A binder for this site has to cover exposed hydrophobic side chains, including an isoleucine, a phenylalanine and a proline, while also satisfying the arginines beside them. The target is a PTS EIIB type-1 domain-containing protein from Actinomycetales, and the binder is a nanobody (VHH). All structures and binding effects here come from computed models of the complex, not from measurement.

Target sequence: MTQAQQIIDALGGSDNITDLEACITRLRSQLVDPALVDEEALSKAGTFGVVTVGKTVQVIVGPSAEKVAEEINKLR

Starting nanobody: EVQLVESGGGVVQPGGSLRLSCAASGFTFSNYDMYWYRQAAGIERELIAYIDSAGRSDYVDSVKGRFTISRDNSENTMYLQMNSLRAEDTGLYYCARSDDEDPEYLLRDGELKHWGQGTLVTVSS

Predicted starting complex, target first:
Amino acid sequence: MTQAQQIIDALGGSDNITDLEACITRLRSQLVDPALVDEEALSKAGTFGVVTVGKTVQVIVGPSAEKVAEEINKLR
Amino acid sequence: EVQLVESGGGVVQPGGSLRLSCAASGFTFSNYDMYWYRQAAGIERELIAYIDSAGRSDYVDSVKGRFTISRDNSENTMYLQMNSLRAEDTGLYYCARSDDEDPEYLLRDGELKHWGQGTLVTVSS
């Protein structure tokens, strides 16, 4: 399973993600329900941390964030 | 006042090594993620390396395996060890600080606010 798919699953699946884009080292996602976020699964997917503000969930993935965001948006 | 000062740049032959330093002051260094960027002439700055507050790191593919980012929180200093240098590594190298304490900040600006002045690395035979 790719990192992109692992992150999709950890964010509650494709249906839970209304928008996702890269910003510097972070994936900035808009979620329907942020309570579905599985932080342990995000850590196991190799992410560096998670910041949640309302329905915006930012996942720190590192310098490859733009590539990871492209892969996620292709799969969802 | 946040200050970041890079040093350690210079002229080196292809295949050589350099170690860059980023001395930080004016903030609690250990709380912040840090970045190395580089800028070749005529090109926008590119992010090349990242290190979180806990010391975990990652890199863009073009430098992975050749560059190592590290930090010494007791000395408020970040480092970039550059090995197996190539001509395409030539450029100005900048350190930058995250704004992790304010996640709304990145959403509004989309840019980092705190940068050093850069140190020049020239790789030529």
């Amino acid at each position: 399973m790719t990192q992109a798919q692992q992150i999709i699953d950890a964010l509650g699946g494709s249906d839970n993600i209304t928008d996702l884009e890269a910003c510097i080292t972070r994936l900035r996602s808009q979620l329907v329900d942020p309570a579905l976020v599985d932080e342990e699964a995000l850590s196991k997917a190799g992410t560096f941390g998670v910041v949640t503000v309302g329905k915006t969930v930012q996942v720190i993935v590192g310098p490859s964030a733009e590539k990871v965001a492209e892969e996620i948006n292709k799969l969802r | 006042e946040v200050q970041l000062v890079e040093s350690g740049g210079g002229v080196v032959q292809p295949g050589g090594s350099l170690r860059l330093s980023c001395a930080a002051s004016g903030f609690t260094f250990s709380n912040y993620d840090m970045y190395w960027y580089r800028q070749a002439a005529g090109i926008e700055r590119e992010l090349i390396a990242y290190i979180d507050s806990a010391g975990r790191s990652d890199y863009v593919d073009s430098v992975k395996g050749r560059f190592t980012i590290s930090r010494d929180n007791s000395e408020n200093t970040m480092y970039l060890q550059m090995n197996s240098l190539r001509a395409e590594d030539t450029g100005l190298y900048y350190c930058a600080r995250s704004d992790d304490e304010d996640p709304e900040y990145l959403l509004r600006d989309g840019e980092l606010k705190h940068w050093g002045q850069g140190t020049l690395v020239t790789v030529s035979s």

Numbering is sequential along each chain and follows no antibody scheme. Each round starts from the best design so far.

Round 1 combines Asp100Glu and Leu107Thr in CDR3. Asp100 forms a salt bridge with target Arg26, and Leu107 makes a backbone hydrogen bond with target Arg28. The variant is predicted to bind much less strongly and is dropped. It cannot be placed reliably on the target. The longer acid may misalign the salt bridge, or the β-branched threonine may distort the loop, but their effects cannot be separated.

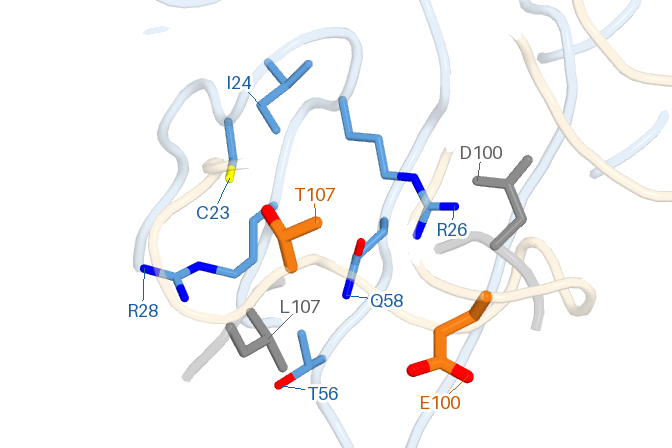
Asp100Glu and Leu107Thr laid onto the earlier pose near target Arg26 and Arg28, with old side chains gray, new ones orange and target residues blue. In every panel, a dashed line is a polar contact in that particular model; the text goes by what most predictions agree on, which may be fewer bonds.

Round 2 makes Arg56Leu in CDR2, where the arginine lies against target Phe48 and hydrogen-bonds to its backbone. Once the leucine is introduced, the nanobody is predicted to become a far weaker binder, so Arg56 stays. No dependable binding mode emerges. Leucine is shorter and its side chain donates no hydrogen bond, so it may be a poor match for this strand.

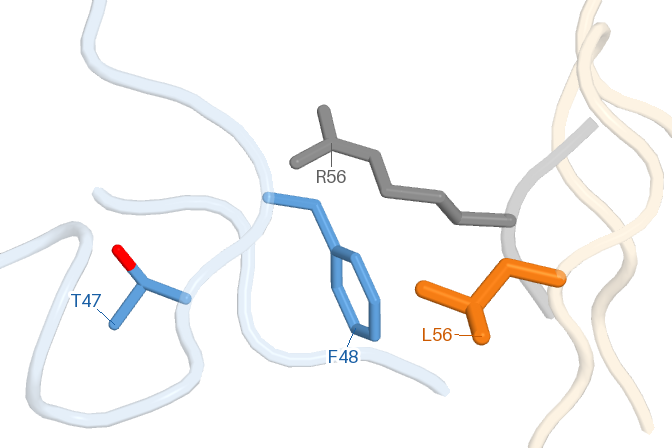
Arg56Leu beside target Thr47 and Phe48.

In round 3 the binder is altered by Tyr35Ser in CDR1 and Leu107Phe in CDR3. Tyr35 covers target Ile24 and Thr25, while Leu107 has its backbone bond with target Arg28. The modelled grip is thereby loosened, and the starting design stands. The new contacts are uncertain. Serine could leave a hollow and phenylalanine could crowd the loop, though this pair assigns blame to neither.

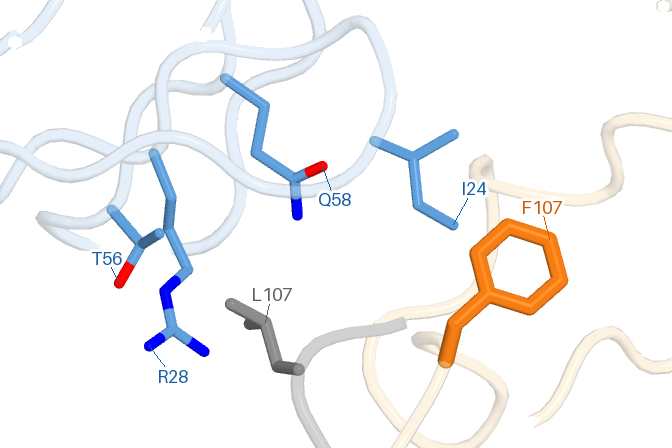
Leu107Phe laid onto the earlier pose, with target Ile24, Arg28, Thr56 and Gln58.

Round 4 pairs Tyr59Phe in CDR2 with Gly110Asn in CDR3. Tyr59 only grazes target Pro63, and Gly110 brushes target Cys23 and Ile24. Due to these substitutions, the predicted interaction is reinforced, and both are carried forward. Asn110 rests against target Cys23 and hydrogen-bonds to target Arg28, while binder Leu106 gains contact with target Thr56. Phe59 remains marginal. An amide offers the arginine a partner that glycine lacks, which plausibly helps, although Asn110 is not tested alone.

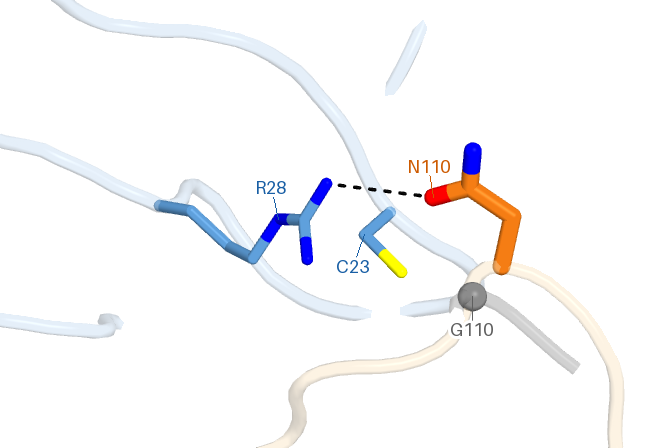
Gly110Asn with target Cys23 and Arg28.

Round 5 tries Asp52Asn in CDR2, at a residue now in faint contact with target Phe48. Carrying Asp52Asn, the nanobody is expected to be a stronger binder than the best design so far, and the substitution is kept. Asn52 touches the ring just as lightly, and binder Arg56 loses its hydrogen bond to the backbone of target Phe48. The contacts do not explain the gain, though a neutral amide may cost less to desolvate beside an aromatic ring.

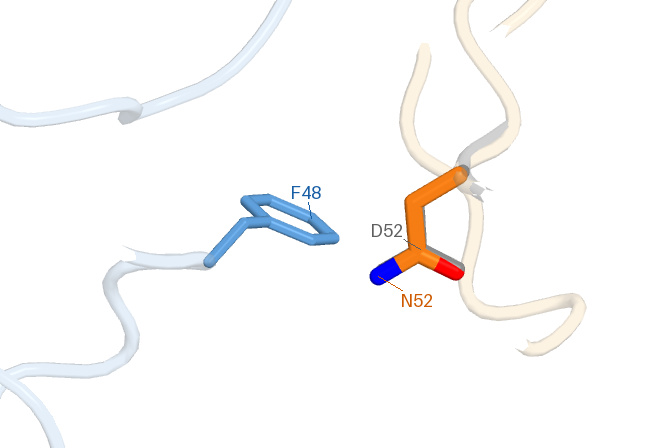
Asp52Asn next to target Phe48.

Round 6 makes Asp109Ser in CDR3, where the aspartate has no lasting contact with the target. The Asp109Ser variant is predicted to bind less strongly and is set aside. Ser109 skims target Ile24, and binder Pro103 gains a backbone hydrogen bond with target Gln58, neither of which accounts for a loss. The negative charge may be useful at a distance from the target's arginines, or it may help shape the loop.

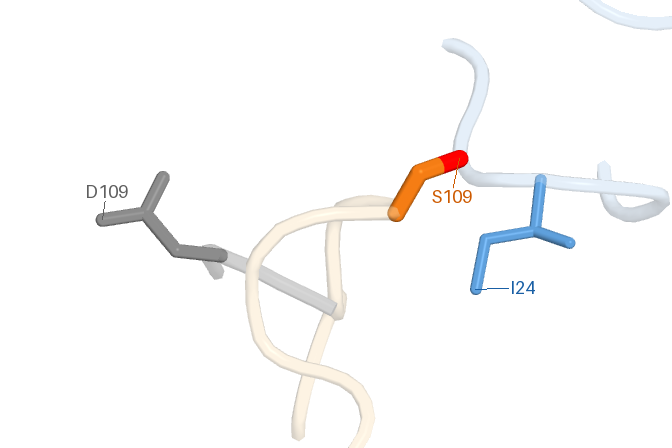
Asp109Ser near target Ile24, with the old binder laid onto the new pose.

Round 7 applies Phe59Tyr, restoring the hydroxyl on a ring at the fringe of target Pro63 and Ser64. With tyrosine back, the nanobody is expected to become a weaker binder, so Phe59 is retained. Tyr59 still grazes target Pro63 but no longer Ser64. This reversal shows that phenylalanine makes its own contribution in the present background, although such light contacts give no clear reason.

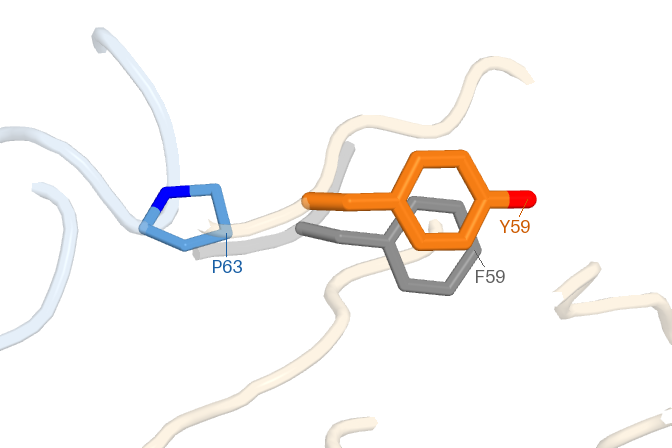
Phe59Tyr beside target Pro63.

Round 8 alters CDR2 by Arg56Trp and Ser57Asn. Arg56 leans on target Phe48, which Ser57 only just reaches. The computed grip slackens, and neither substitution is kept. Trp56 still lies against target Phe48 and binder Leu107 gains target Cys23, but Asn57 has no steady partner and binder Tyr50 loses its hold on target Phe48. The bulky indole may take up that ring at the tyrosine's expense, though Asn57 could also matter.

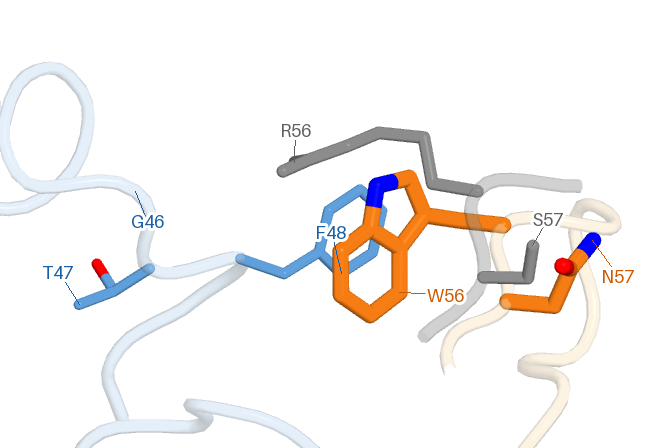
Arg56Trp and Ser57Asn with target Gly46, Thr47 and Phe48.

Round 9 brings Tyr50Leu and Asp58Leu into CDR2. Tyr50 spans target Thr25, Phe48, Ile60 and Pro63, and Asp58 sits against target Phe48 and Pro63. Due to the two leucines, the predicted interaction is severely undermined, and they are discarded. The model settles on no trustworthy arrangement. Leucine probably cannot cover the same surface as a broad aromatic ring, but losing the aspartate could be just as important.

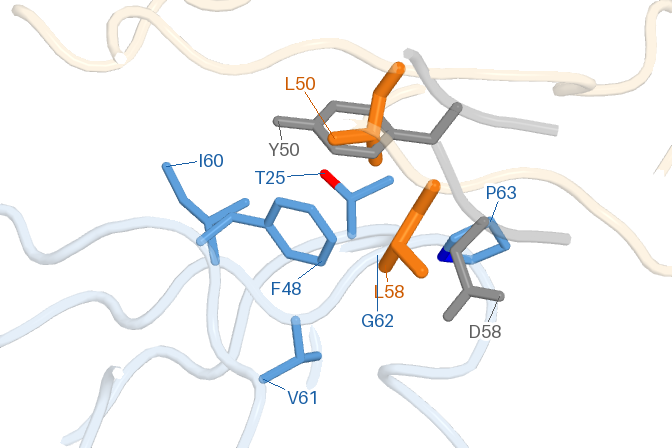
Tyr50Leu and Asp58Leu facing target Thr25, Phe48, Ile60 and Pro63.

Round 10 tests Leu112Trp in CDR3, where the leucine nestles against target Ile24. Once tryptophan is introduced, the nanobody becomes a much weaker binder in the prediction, and Leu112 stays. The complex is too uncertain for contacts to be read. A rigid double ring is probably too large for the space beside the isoleucine.

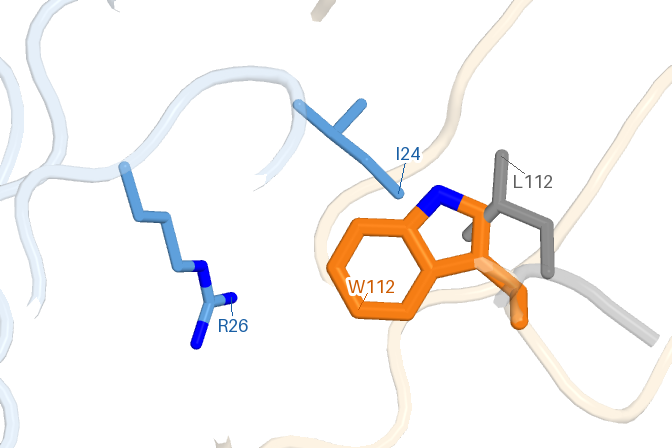
Leu112Trp with target Ile24 and Arg26.

Round 11 takes Tyr35Ser alone, replacing the ring that covers target Ile24 and Thr25. Carrying this serine, the nanobody is modelled as a far weaker binder than the best design so far, which keeps Tyr35. No convincing placement is found. Here the loss belongs to a single substitution, and the likely reason is that serine keeps a hydroxyl but lacks the reach and surface to meet the target loop.

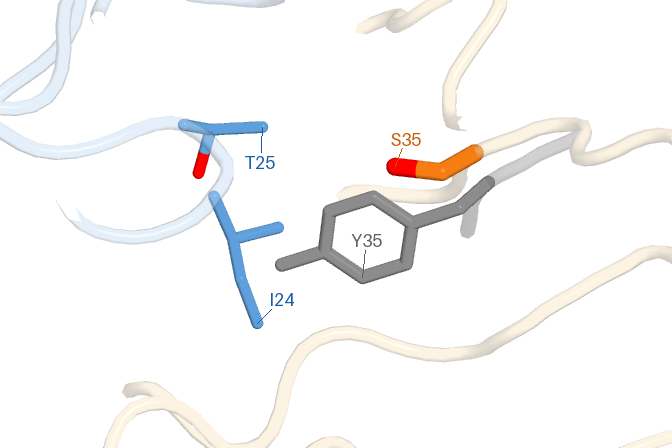
Tyr35Ser beside target Ile24 and Thr25.

Round 12 makes Asp58Ile at the CDR2 residue that abuts target Phe48 and Pro63. The Asp58Ile variant is expected to bind far less strongly and is dropped. Its position on the target is unresolved. Hydrophobic neighbours do not always call for a hydrophobic partner: the carboxylate may support the shape of CDR2 or stay partly in water, and isoleucine may be too bulky. The same could apply to leucine in round 9.

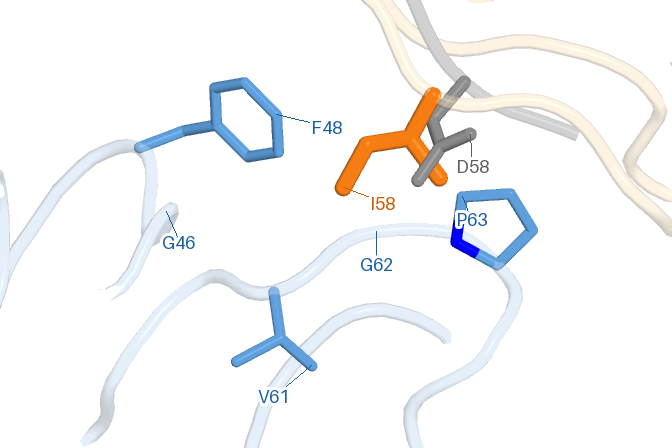
Asp58Ile among target Phe48, Val61, Gly62 and Pro63.

Round 13 tries Leu112Phe, again at the leucine adjoining target Ile24. With phenylalanine in place, the nanobody is predicted to become a much weaker binder, and the substitution is rejected. The modelling yields no reliable complex. Both aromatic replacements fare badly, which suggests that this spot suits a compact aliphatic side chain.

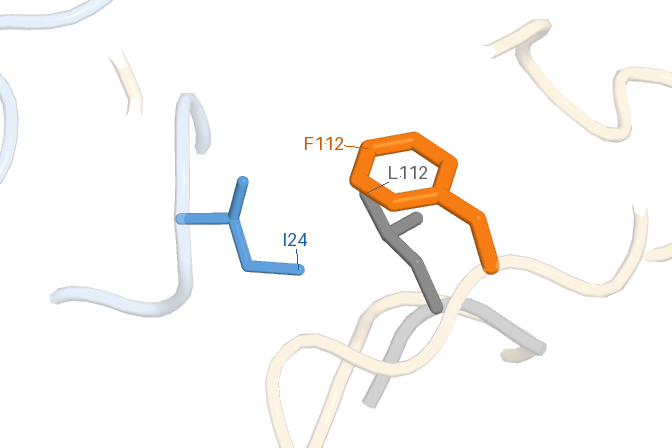
Leu112Phe next to target Ile24.

In round 14 the binder is altered by Ser98Asp near the base of CDR3, where the serine makes no consistent target contact. Its predicted grip is thereby greatly tightened, and Asp98 is carried forward. The aspartate has no steady contact either, but binder Leu107 now meets target Cys23, and binder Asp109 gains a backbone hydrogen bond with target Arg28. The effect therefore looks indirect, perhaps through a better seated loop or longer-range attraction to the target's arginines.

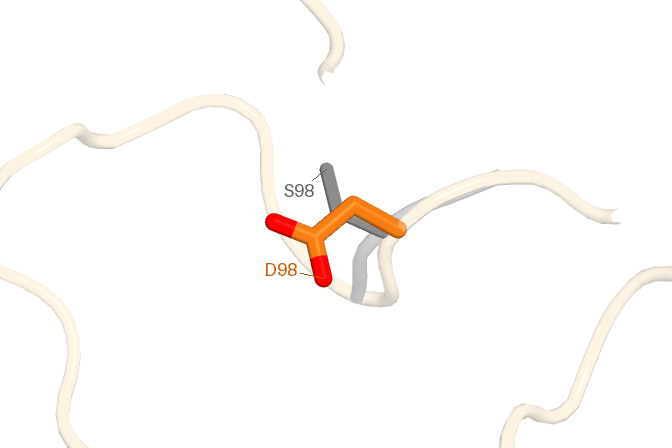
Ser98Asp, with no target residue close enough to be drawn.

Round 15 makes Leu106Tyr in CDR3, where the leucine lies across target Val51, Val53, Thr56 and Gln58. Due to Leu106Tyr, the modelled interaction is badly undermined, so leucine remains. Tyr106 sits instead on target Cys23, Ile24 and Arg26, with a backbone hydrogen bond to Arg28. Binder Leu107 leaves target Cys23 for Val53 and Thr56. Binder Tyr105 loses its packing and backbone bond with target Arg26, which forms a salt bridge with binder Asp98. The ring apparently fits the leucine's patch poorly and shifts the loop out of register.

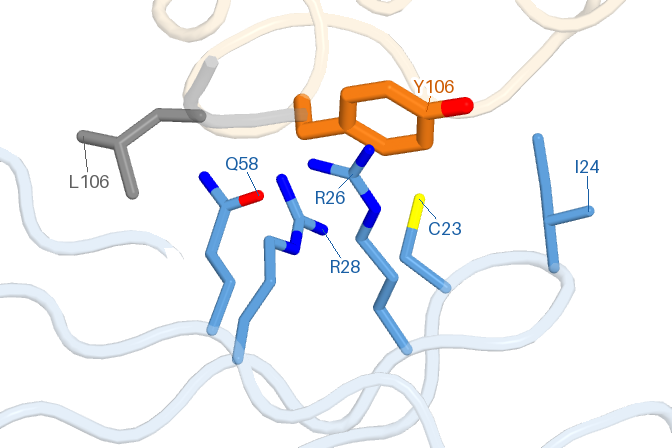
Leu106Tyr with target Cys23, Ile24, Arg26, Arg28 and Gln58, the old binder laid onto the new pose.

Round 16 tests Glu104Phe in CDR3, at a glutamate that lightly brushes target Val50 and Val51. Carrying Glu104Phe, the nanobody is predicted to be a much weaker binder than the best design so far, and Glu104 is kept. Phe104 finds no stable partner. Binder Asp98 gains a salt bridge with target Arg26, but binder Tyr105 loses its backbone bond to that arginine, and binder Val60 and Leu107 release target Pro63 and Cys23, respectively. Swapping an acid for an unpartnered ring seems to unsettle the wider interface.

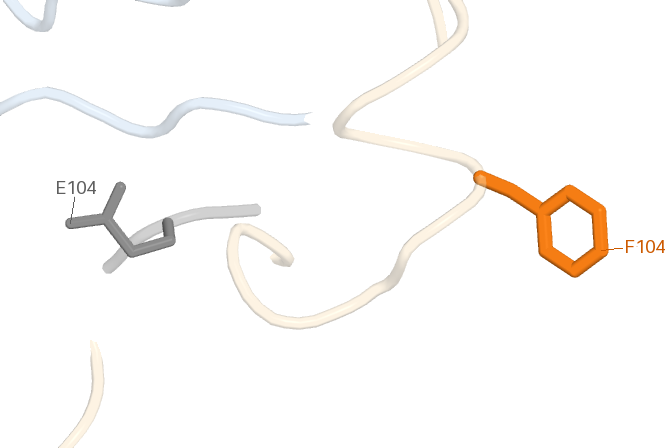
Glu104Phe, with the old binder laid onto the new pose and no target residue near enough to be drawn.

The best design overall is that of round 14, carrying Asp52Asn, Tyr59Phe, Ser98Asp and Gly110Asn. It is predicted to bind far better than the starting nanobody, and its interface is modelled with confidence.

Final nanobody: EVQLVESGGGVVQPGGSLRLSCAASGFTFSNYDMYWYRQAAGIERELIAYINSAGRSDFVDSVKGRFTISRDNSENTMYLQMNSLRAEDTGLYYCARDDDEDPEYLLRDNELKHWGQGTLVTVSS

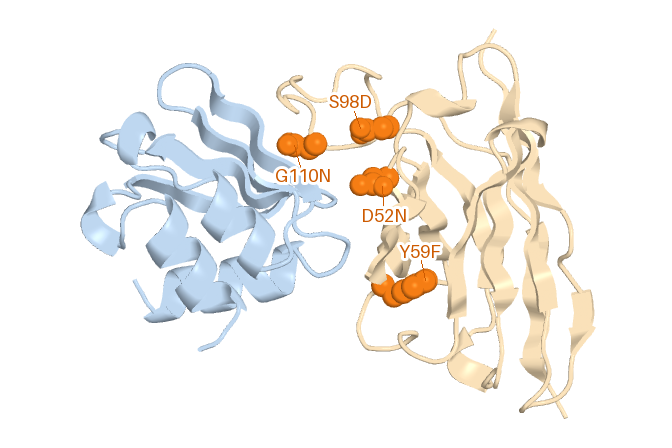
The whole final complex, with the target pale blue, the binder pale orange and the side chains that differ from the start as orange spheres.

The predictions favor a binder that covers target Ile24, Thr25, Phe48 and Pro63 with closely fitted side chains. On the binder, that means aromatic Tyr35 and Tyr50, aliphatic Leu112 and the short, polar Asp58. Binder Arg56 adds packing on target Phe48 and a hydrogen bond to the backbone of target Thr47. Untested framework residues also take part, with Leu47 and Val60 meeting target Pro63 and Asp61 pairing with target Lys67. At the binder's rim, neutral Asn52 and hydroxyl-free Phe59 are preferred.

In CDR3, the predictions favor Leu106 on the patch around target Val51 and Val53, Leu107 against target Cys23 and Ile24, and backbone hydrogen bonds with target Arg26 and Arg28, joined by a bond from binder Asn110. Acids at binder positions 98, 104 and 109 do better than the alternatives tried, despite little direct contact. The changes to avoid in the binder are aromatic rings at 104, 106 or 112, a small residue in place of Tyr35, and aliphatic replacements for Arg56 or Asp58. In these models, a new salt bridge to target Arg26 does not make up for a disturbed loop.